# Nanobody replacements against enhancer of rudimentary homolog

The target is enhancer of rudimentary homolog from Oppiidae.

Target sequence: MAQTAHTVLLVQASGLDTRQYSDYDSLNDALQGICHMYEQHLKKMFPKDTEIQYDLSQLFEYIDALTDLSLLVFKRATHSYAPQTKEWIKEKLYMLLRTDTNKSDG

Starting nanobody, numbered sequentially: QVQLQESGGGLVQPGGSLRLSCAASGTIVSKNLMGWYRQAPGKERELVASIFPSGGIIYAESVEGRFTISRDNVKNTLYLQMNSLKPEDTAMYYCRDKNTGSWGQGTQVTVSS

Predicted structure:
Amino acid sequence: MAQTAHTVLLVQASGLDTRQYSDYDSLNDALQGICHMYEQHLKKMFPKDTEIQYDLSQLFEYIDALTDLSLLVFKRATHSYAPQTKEWIKEKLYMLLRTDTNKSDG
Amino acid sequence: QVQLQESGGGLVQPGGSLRLSCAASGTIVSKNLMGWYRQAPGKERELVASIFPSGGIIYAESVEGRFTISRDNVKNTLYLQMNSLKPEDTAMYYCRDKNTGSWGQGTQVTVSS
């Protein structure tokens, strides 16, 4: 396995009683975890649909509607977790889902 | 080592259909975020469709309703069913494992009358 950065996902969908956290072995897994959270939301909204299909703009609208969404990404250089905002998360999701090539970021 | 082998490309008339396959080894298609990409001459490589381990699917706007991504977990193979093909769909099509960053070698799809 390639080197990974432990990542904590912090979510608040609405009121304070909706605060939740999850942790992941890597940023890639955490980003996919956000997509899975949206997919679970879609399953609740459309329980008769057998196939879940969405696009990036729908995912971003869902993220924007959350009261809070952030990631804490472990940084080996500082031995600490760096907090990341919704806008940062959207950028990484765009890279993951549309064009993400690690070669260009070198 | 992850290896991805695309097949099923070819020459087809507008309105026709093709089914692309991507046989995978060294990775498990059902456990990773998998995608089809394409690259036309003189253009950047672009996403066509993605399928998540959960079964969630994203399509590029230009292919929605015409293309269907799927997988066979027993054969460890990713598919792209392409219907109602247009000349604009002409490109080299690539399979990608987005967890590992691996690419296949590609299969050419040419749509011309």

Every structure and binding effect described here is computed, and none has been measured.

## I58→M

The binder's I58, in CDR2, rests against the target's Y54 and L97. With methionine there, predicted binding is improved, and the mutant becomes the current lead.

M58 keeps those contacts and adds target D55, while binder W103 now meets target T101. A longer, unbranched side chain probably follows this surface more easily.

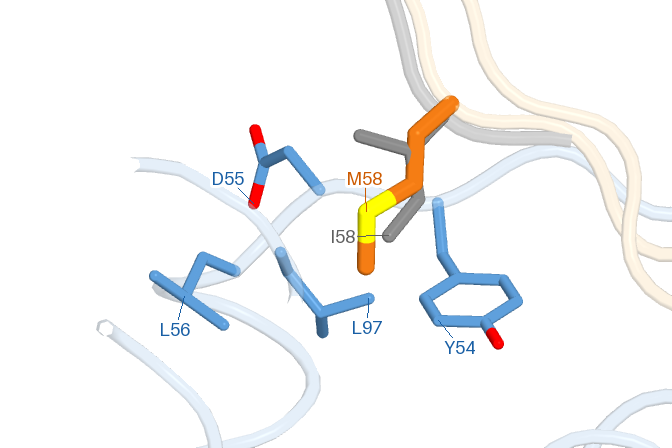
I58→M near target Y54, D55, L56 and L97, with the old side chain gray, the new one orange and target residues blue. Only one of the repeated predictions is pictured each time, with dashes for its possible hydrogen bonds; a bond that most other predictions lack is treated as absent in the text.

## F52→G

Also in CDR2, F52 sits against target C35, E39, Y54 and L97. Glycine brings a large predicted loss.

The mutant has no reliable placement on the target. Removing the ring likely leaves a largely hydrophobic patch unfilled.

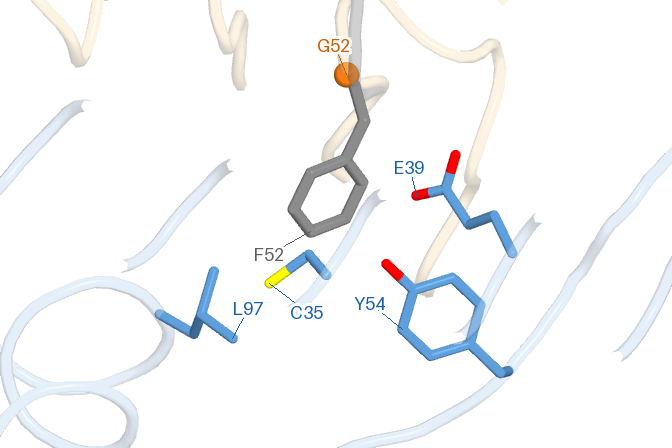
F52→G, overlaid on the earlier pose, with target C35, E39, Y54 and L97.

## S54→G

The binder's S54, in CDR2, hydrogen bonds to target E39. The glycine mutant ranks better and takes over as the current lead.

G54 only grazes target E39 and K43, so the serine's bond appears dispensable. The contacts do not explain the gain.

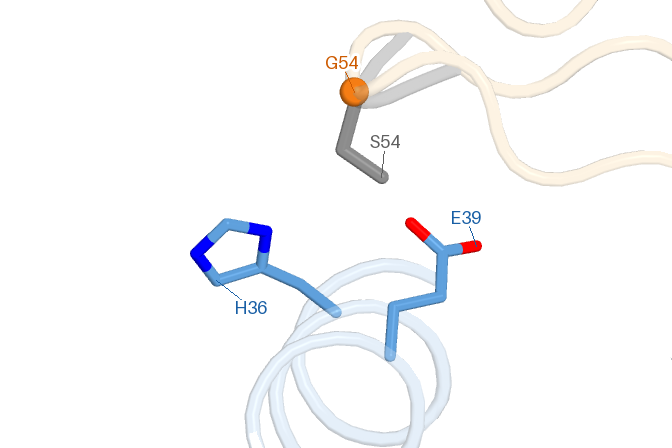
S54→G beside target H36 and E39.

## N99→Y

In CDR3, N99 hydrogen bonds to target Q32. With tyrosine in its place, the nanobody is predicted to bind far worse.

No dependable pose emerges. The site may favor a compact amide, which can both donate and accept hydrogen bonds.

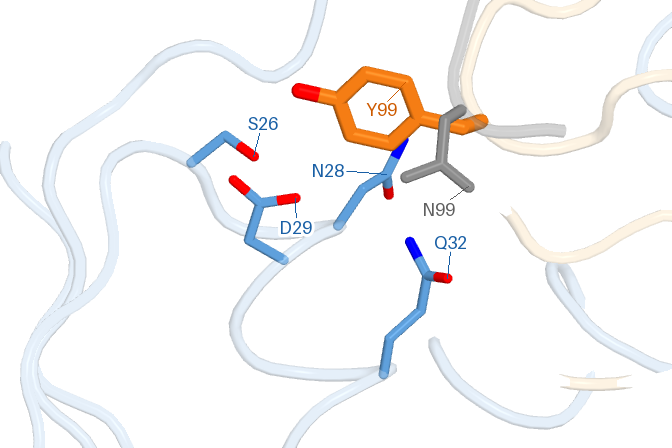
N99→Y near target S26, N28, D29 and Q32.

## G54→V and N99→T

This mutant replaces G54, which brushes target E39 and K43, and N99, the partner of target Q32. Predicted binding is sharply reduced.

The complex is too uncertain to read. Both new residues branch close to the backbone and could fit awkwardly, but their effects cannot be separated.

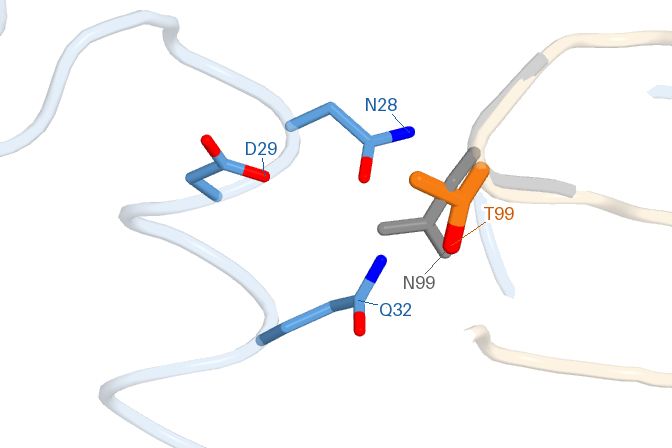
N99→T, overlaid on the earlier pose, with target N28, D29 and Q32.

## F52→W and R96→F

F52 covers the patch around target C35 and L97. R96, in CDR3, forms a salt bridge with target D100 and hydrogen bonds to its backbone. Replacing both gives a large predicted loss.

There is no trustworthy pose. Tryptophan may crowd the patch, and phenylalanine cannot pair with an acid, so either could be responsible.

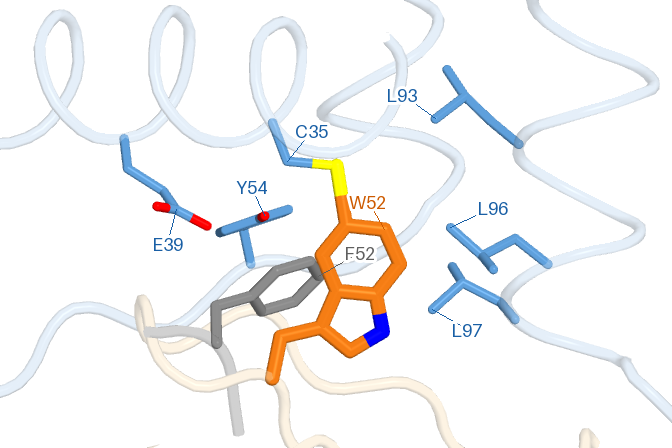
F52→W among target C35, E39, Y54, L93, L96 and L97.

## G54→W and I57→K

G54 makes only glancing contact with target E39 and K43. Nearby in CDR2, I57 leans on target E51 and forms backbone-to-backbone hydrogen bonds with target I52 and Y54. The double mutant is predicted to bind better and becomes the current lead.

W54 lies against target Q32 and H36, while K57 keeps the backbone bonds and forms a salt bridge with E51. Binder Y37 gains contact with target D100, and the backbone of binder G56 bonds to target E39. Meanwhile, binder F52 loses E39, and binder K98 loses its backbone bond to target N28.

A broad ring on a helix and a positive charge beside a glutamate are both plausible benefits, though neither can claim the gain alone.

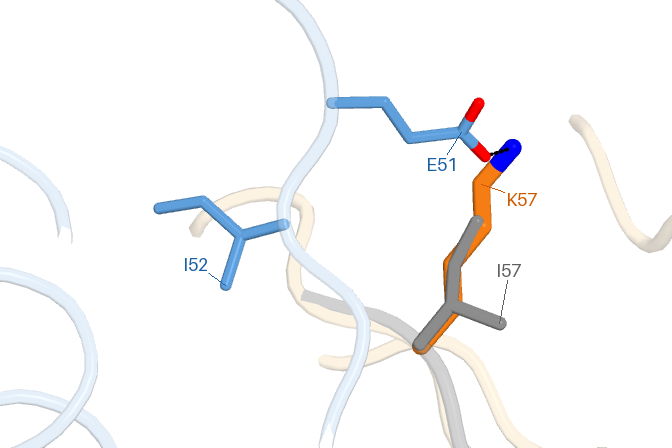
I57→K beside target E51 and I52.

## W54→H and R96→Y

Here the replacements remove W54 from target Q32 and H36, and R96 from target D100. The mutant ranks far worse.

H54 touches and hydrogen bonds to H36 but no longer covers Q32, and Y96 finds no lasting partner. The new bond probably cannot offset the smaller ring and missing salt bridge together.

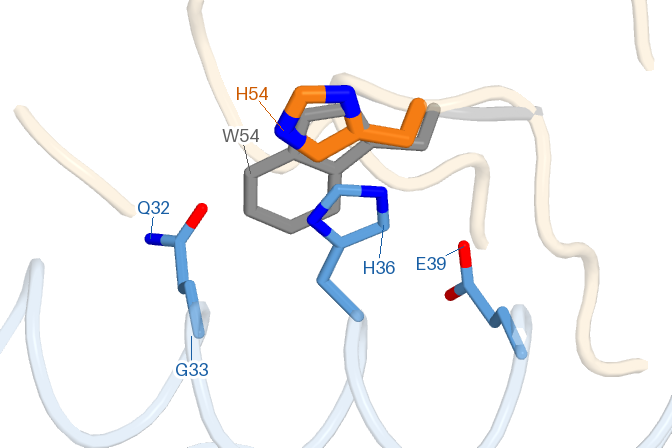
W54→H near target Q32, G33, H36 and E39.

## F52→Y

In the current lead, F52 contacts target C35, Y54 and L97. Tyrosine adds just a hydroxyl, and predicted binding is greatly reduced.

No convincing complex forms. The hydroxyl may lack room or a polar partner. Together with the glycine result, this suggests a site closely matched to phenylalanine.

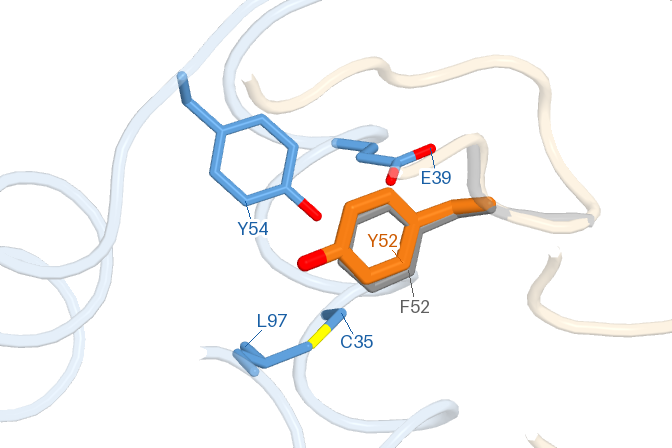
F52→Y, overlaid on the earlier pose, with target C35, E39, Y54 and L97.

## P53→T

The CDR2 residue P53 only skims target Q32. Threonine produces a large predicted loss.

The mutant's position is uncertain, and so faint a contact hardly explains the result. Proline restricts the backbone and may hold its neighbors, binder F52 and W54, in place.

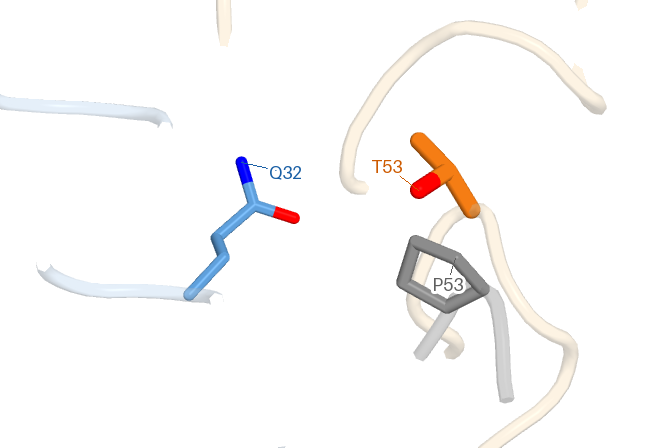
P53→T beside target Q32.

## N99→L

Leucine is similar in size to N99 but cannot reproduce its side-chain hydrogen bond to target Q32. This mutant ranks worse, though the drop is smaller than with tyrosine.

L99 settles against target N28 and Q32. The backbones of binder K31 and L33 gain bonds to Q32, and binder L47 meets target T99. However, L33 stops packing against Q32, and target D100 loses both its packing with binder Y37 and its salt bridge with binder R96. The amide may help align the wider interface.

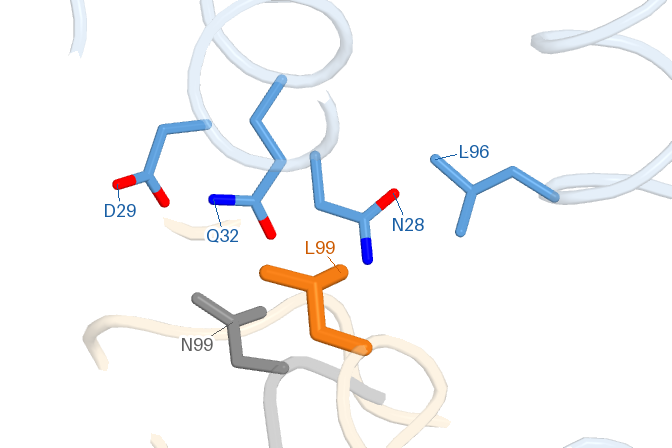
N99→L among target N28, D29, Q32 and L96.

## P53→H and R96→Y

P53 lightly touches target Q32, while R96 holds target D100. With both replaced, the nanobody is predicted to bind much worse.

The pose shifts, with H53 just reaching Q32 and Y96 just reaching D100. Binder F52 trades target Y54 for Q32, and binder W54 picks up target C35 and a hydrogen bond to E39. Binder L33 and Y37 lose their packing on Q32 and D100, respectively. A changed loop shape, the missing charge or both could be the cause.

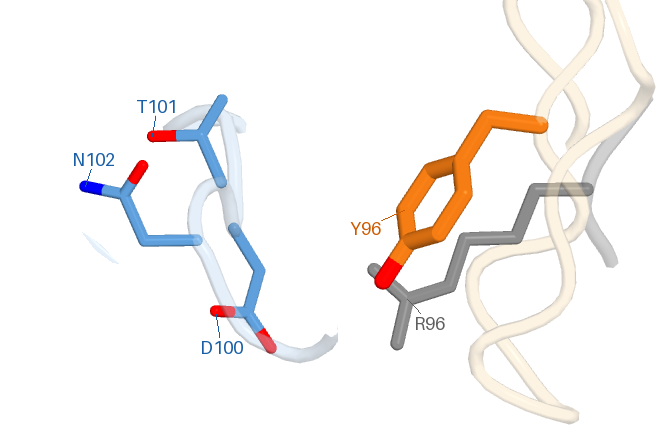
R96→Y near target D100, T101 and N102.

## G56→L and K57→T

The backbone of G56 bonds to target E39. K57 pairs with target E51 and bonds to the backbone of target I52 and Y54. Predicted binding falls steeply when both are replaced.

No pose is well supported. Leucine may disturb a turn that suits glycine, and threonine gives up the salt bridge, but neither effect is isolated.

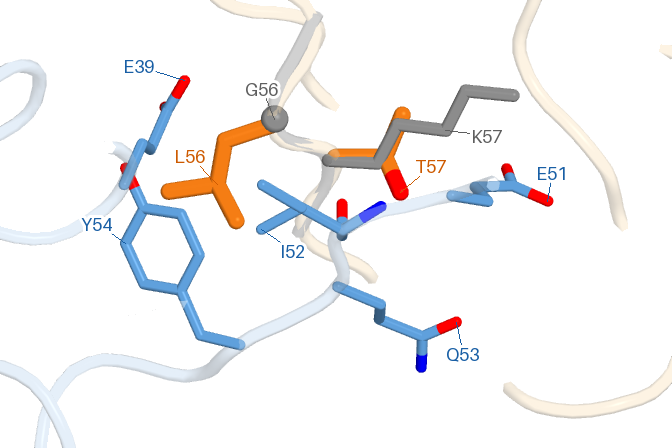
G56→L and K57→T, overlaid on the earlier pose, with target E39, E51, I52, Q53 and Y54.

## W54→N

This replacement changes only the binder's W54, which rests on target Q32 and H36. The result is a large predicted loss.

The mutant lacks a credible pose, suggesting that the current lead relies on the ring's broad contact. Size cannot be the whole story, since glycine outranks serine here in an earlier background.

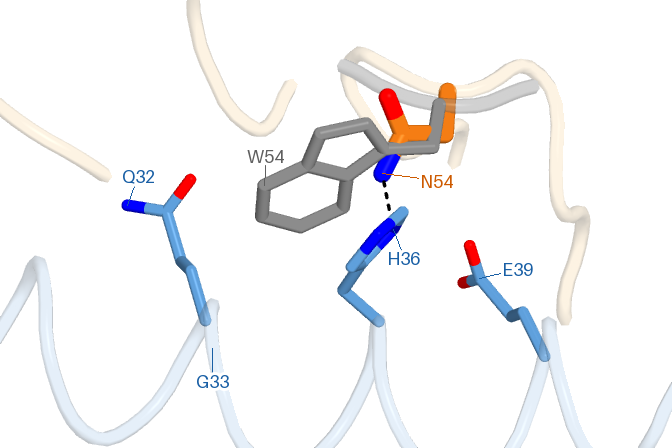
W54→N near target Q32, G33, H36 and E39.

## M58→T and R96→N

M58 spans target Y54, D55 and L97, and R96 is paired with target D100. The mutant with shorter residues at both positions ranks far worse.

T58 retains only Y54, and N96 has no consistent target contact. Binder K98 loses its bond to the backbone of target L96, while binder L47 gains contact with target R98. Lost reach and lost charge may both contribute.

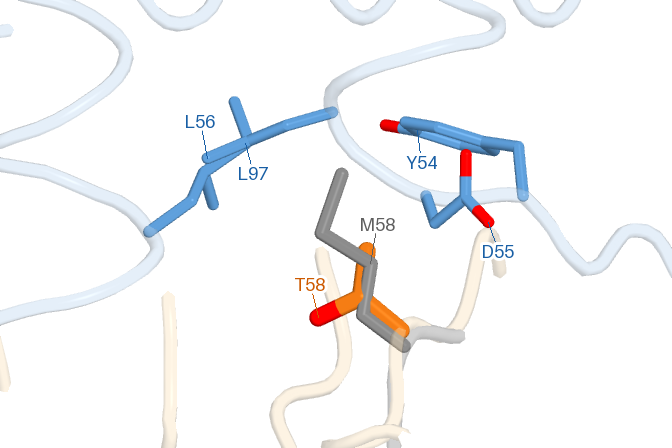
M58→T near target Y54, D55, L56 and L97.

## W54→L and M58→F

The binder's W54 covers target Q32 and H36, and its M58 lies along target Y54, D55 and L97. Predicted binding is much reduced in this double mutant.

Its placement is unresolved. Leucine offers less surface than tryptophan and phenylalanine is stiffer than methionine, so either could spoil the fit.

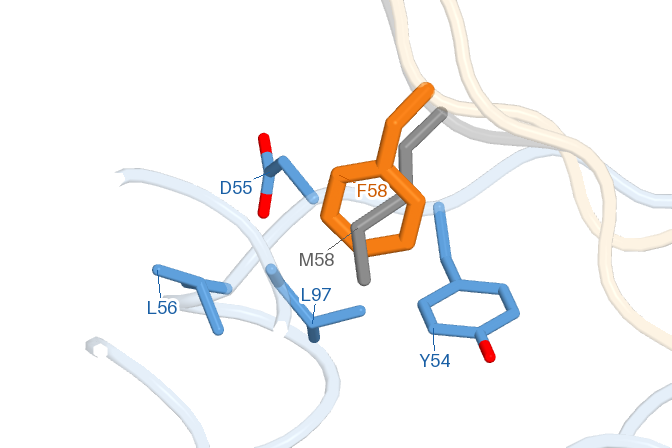
M58→F near target Y54, D55, L56 and L97.

## The resulting design

The best design overall carries S54→W (by way of glycine), I57→K and I58→M. It ranks far better than the starting nanobody, and its interface is predicted with confidence.

Final sequence: QVQLQESGGGLVQPGGSLRLSCAASGTIVSKNLMGWYRQAPGKERELVASIFPWGGKMYAESVEGRFTISRDNVKNTLYLQMNSLKPEDTAMYYCRDKNTGSWGQGTQVTVSS

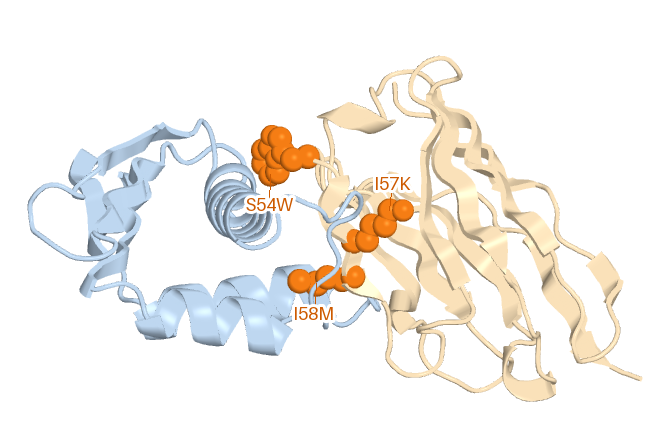
The whole final complex, with the target pale blue, the binder pale orange and the side chains that differ from the start as orange spheres.

## What this target wants

The predictions favor an interface built around CDR2. Binder position 52 prefers phenylalanine against target C35, Y54 and L97, and position 58 prefers flexible methionine to isoleucine. Tryptophan at 54, covering target Q32 and H36, is favored together with lysine at 57, facing target E51. P53 and G56 are worth keeping, probably for loop shape, although G56 is only replaced alongside K57.

In CDR3, the predictions favor asparagine at 99 for bonding to target Q32. They also support arginine at 96 for target D100, with the caveat that every mutant lacking it carries another replacement.

Other contacts complete the modelled interface without being tested directly. Binder L33 meets target Q32 and L96, binder Y37 meets target D100, binder K98 bonds to the backbone of target L96, and binder Y59 and E64 engage target Q53.

The predictions argue against removing or enlarging the ring at binder position 52, putting threonine at 53 or asparagine at 54, and swapping the amide at 99 for leucine or tyrosine.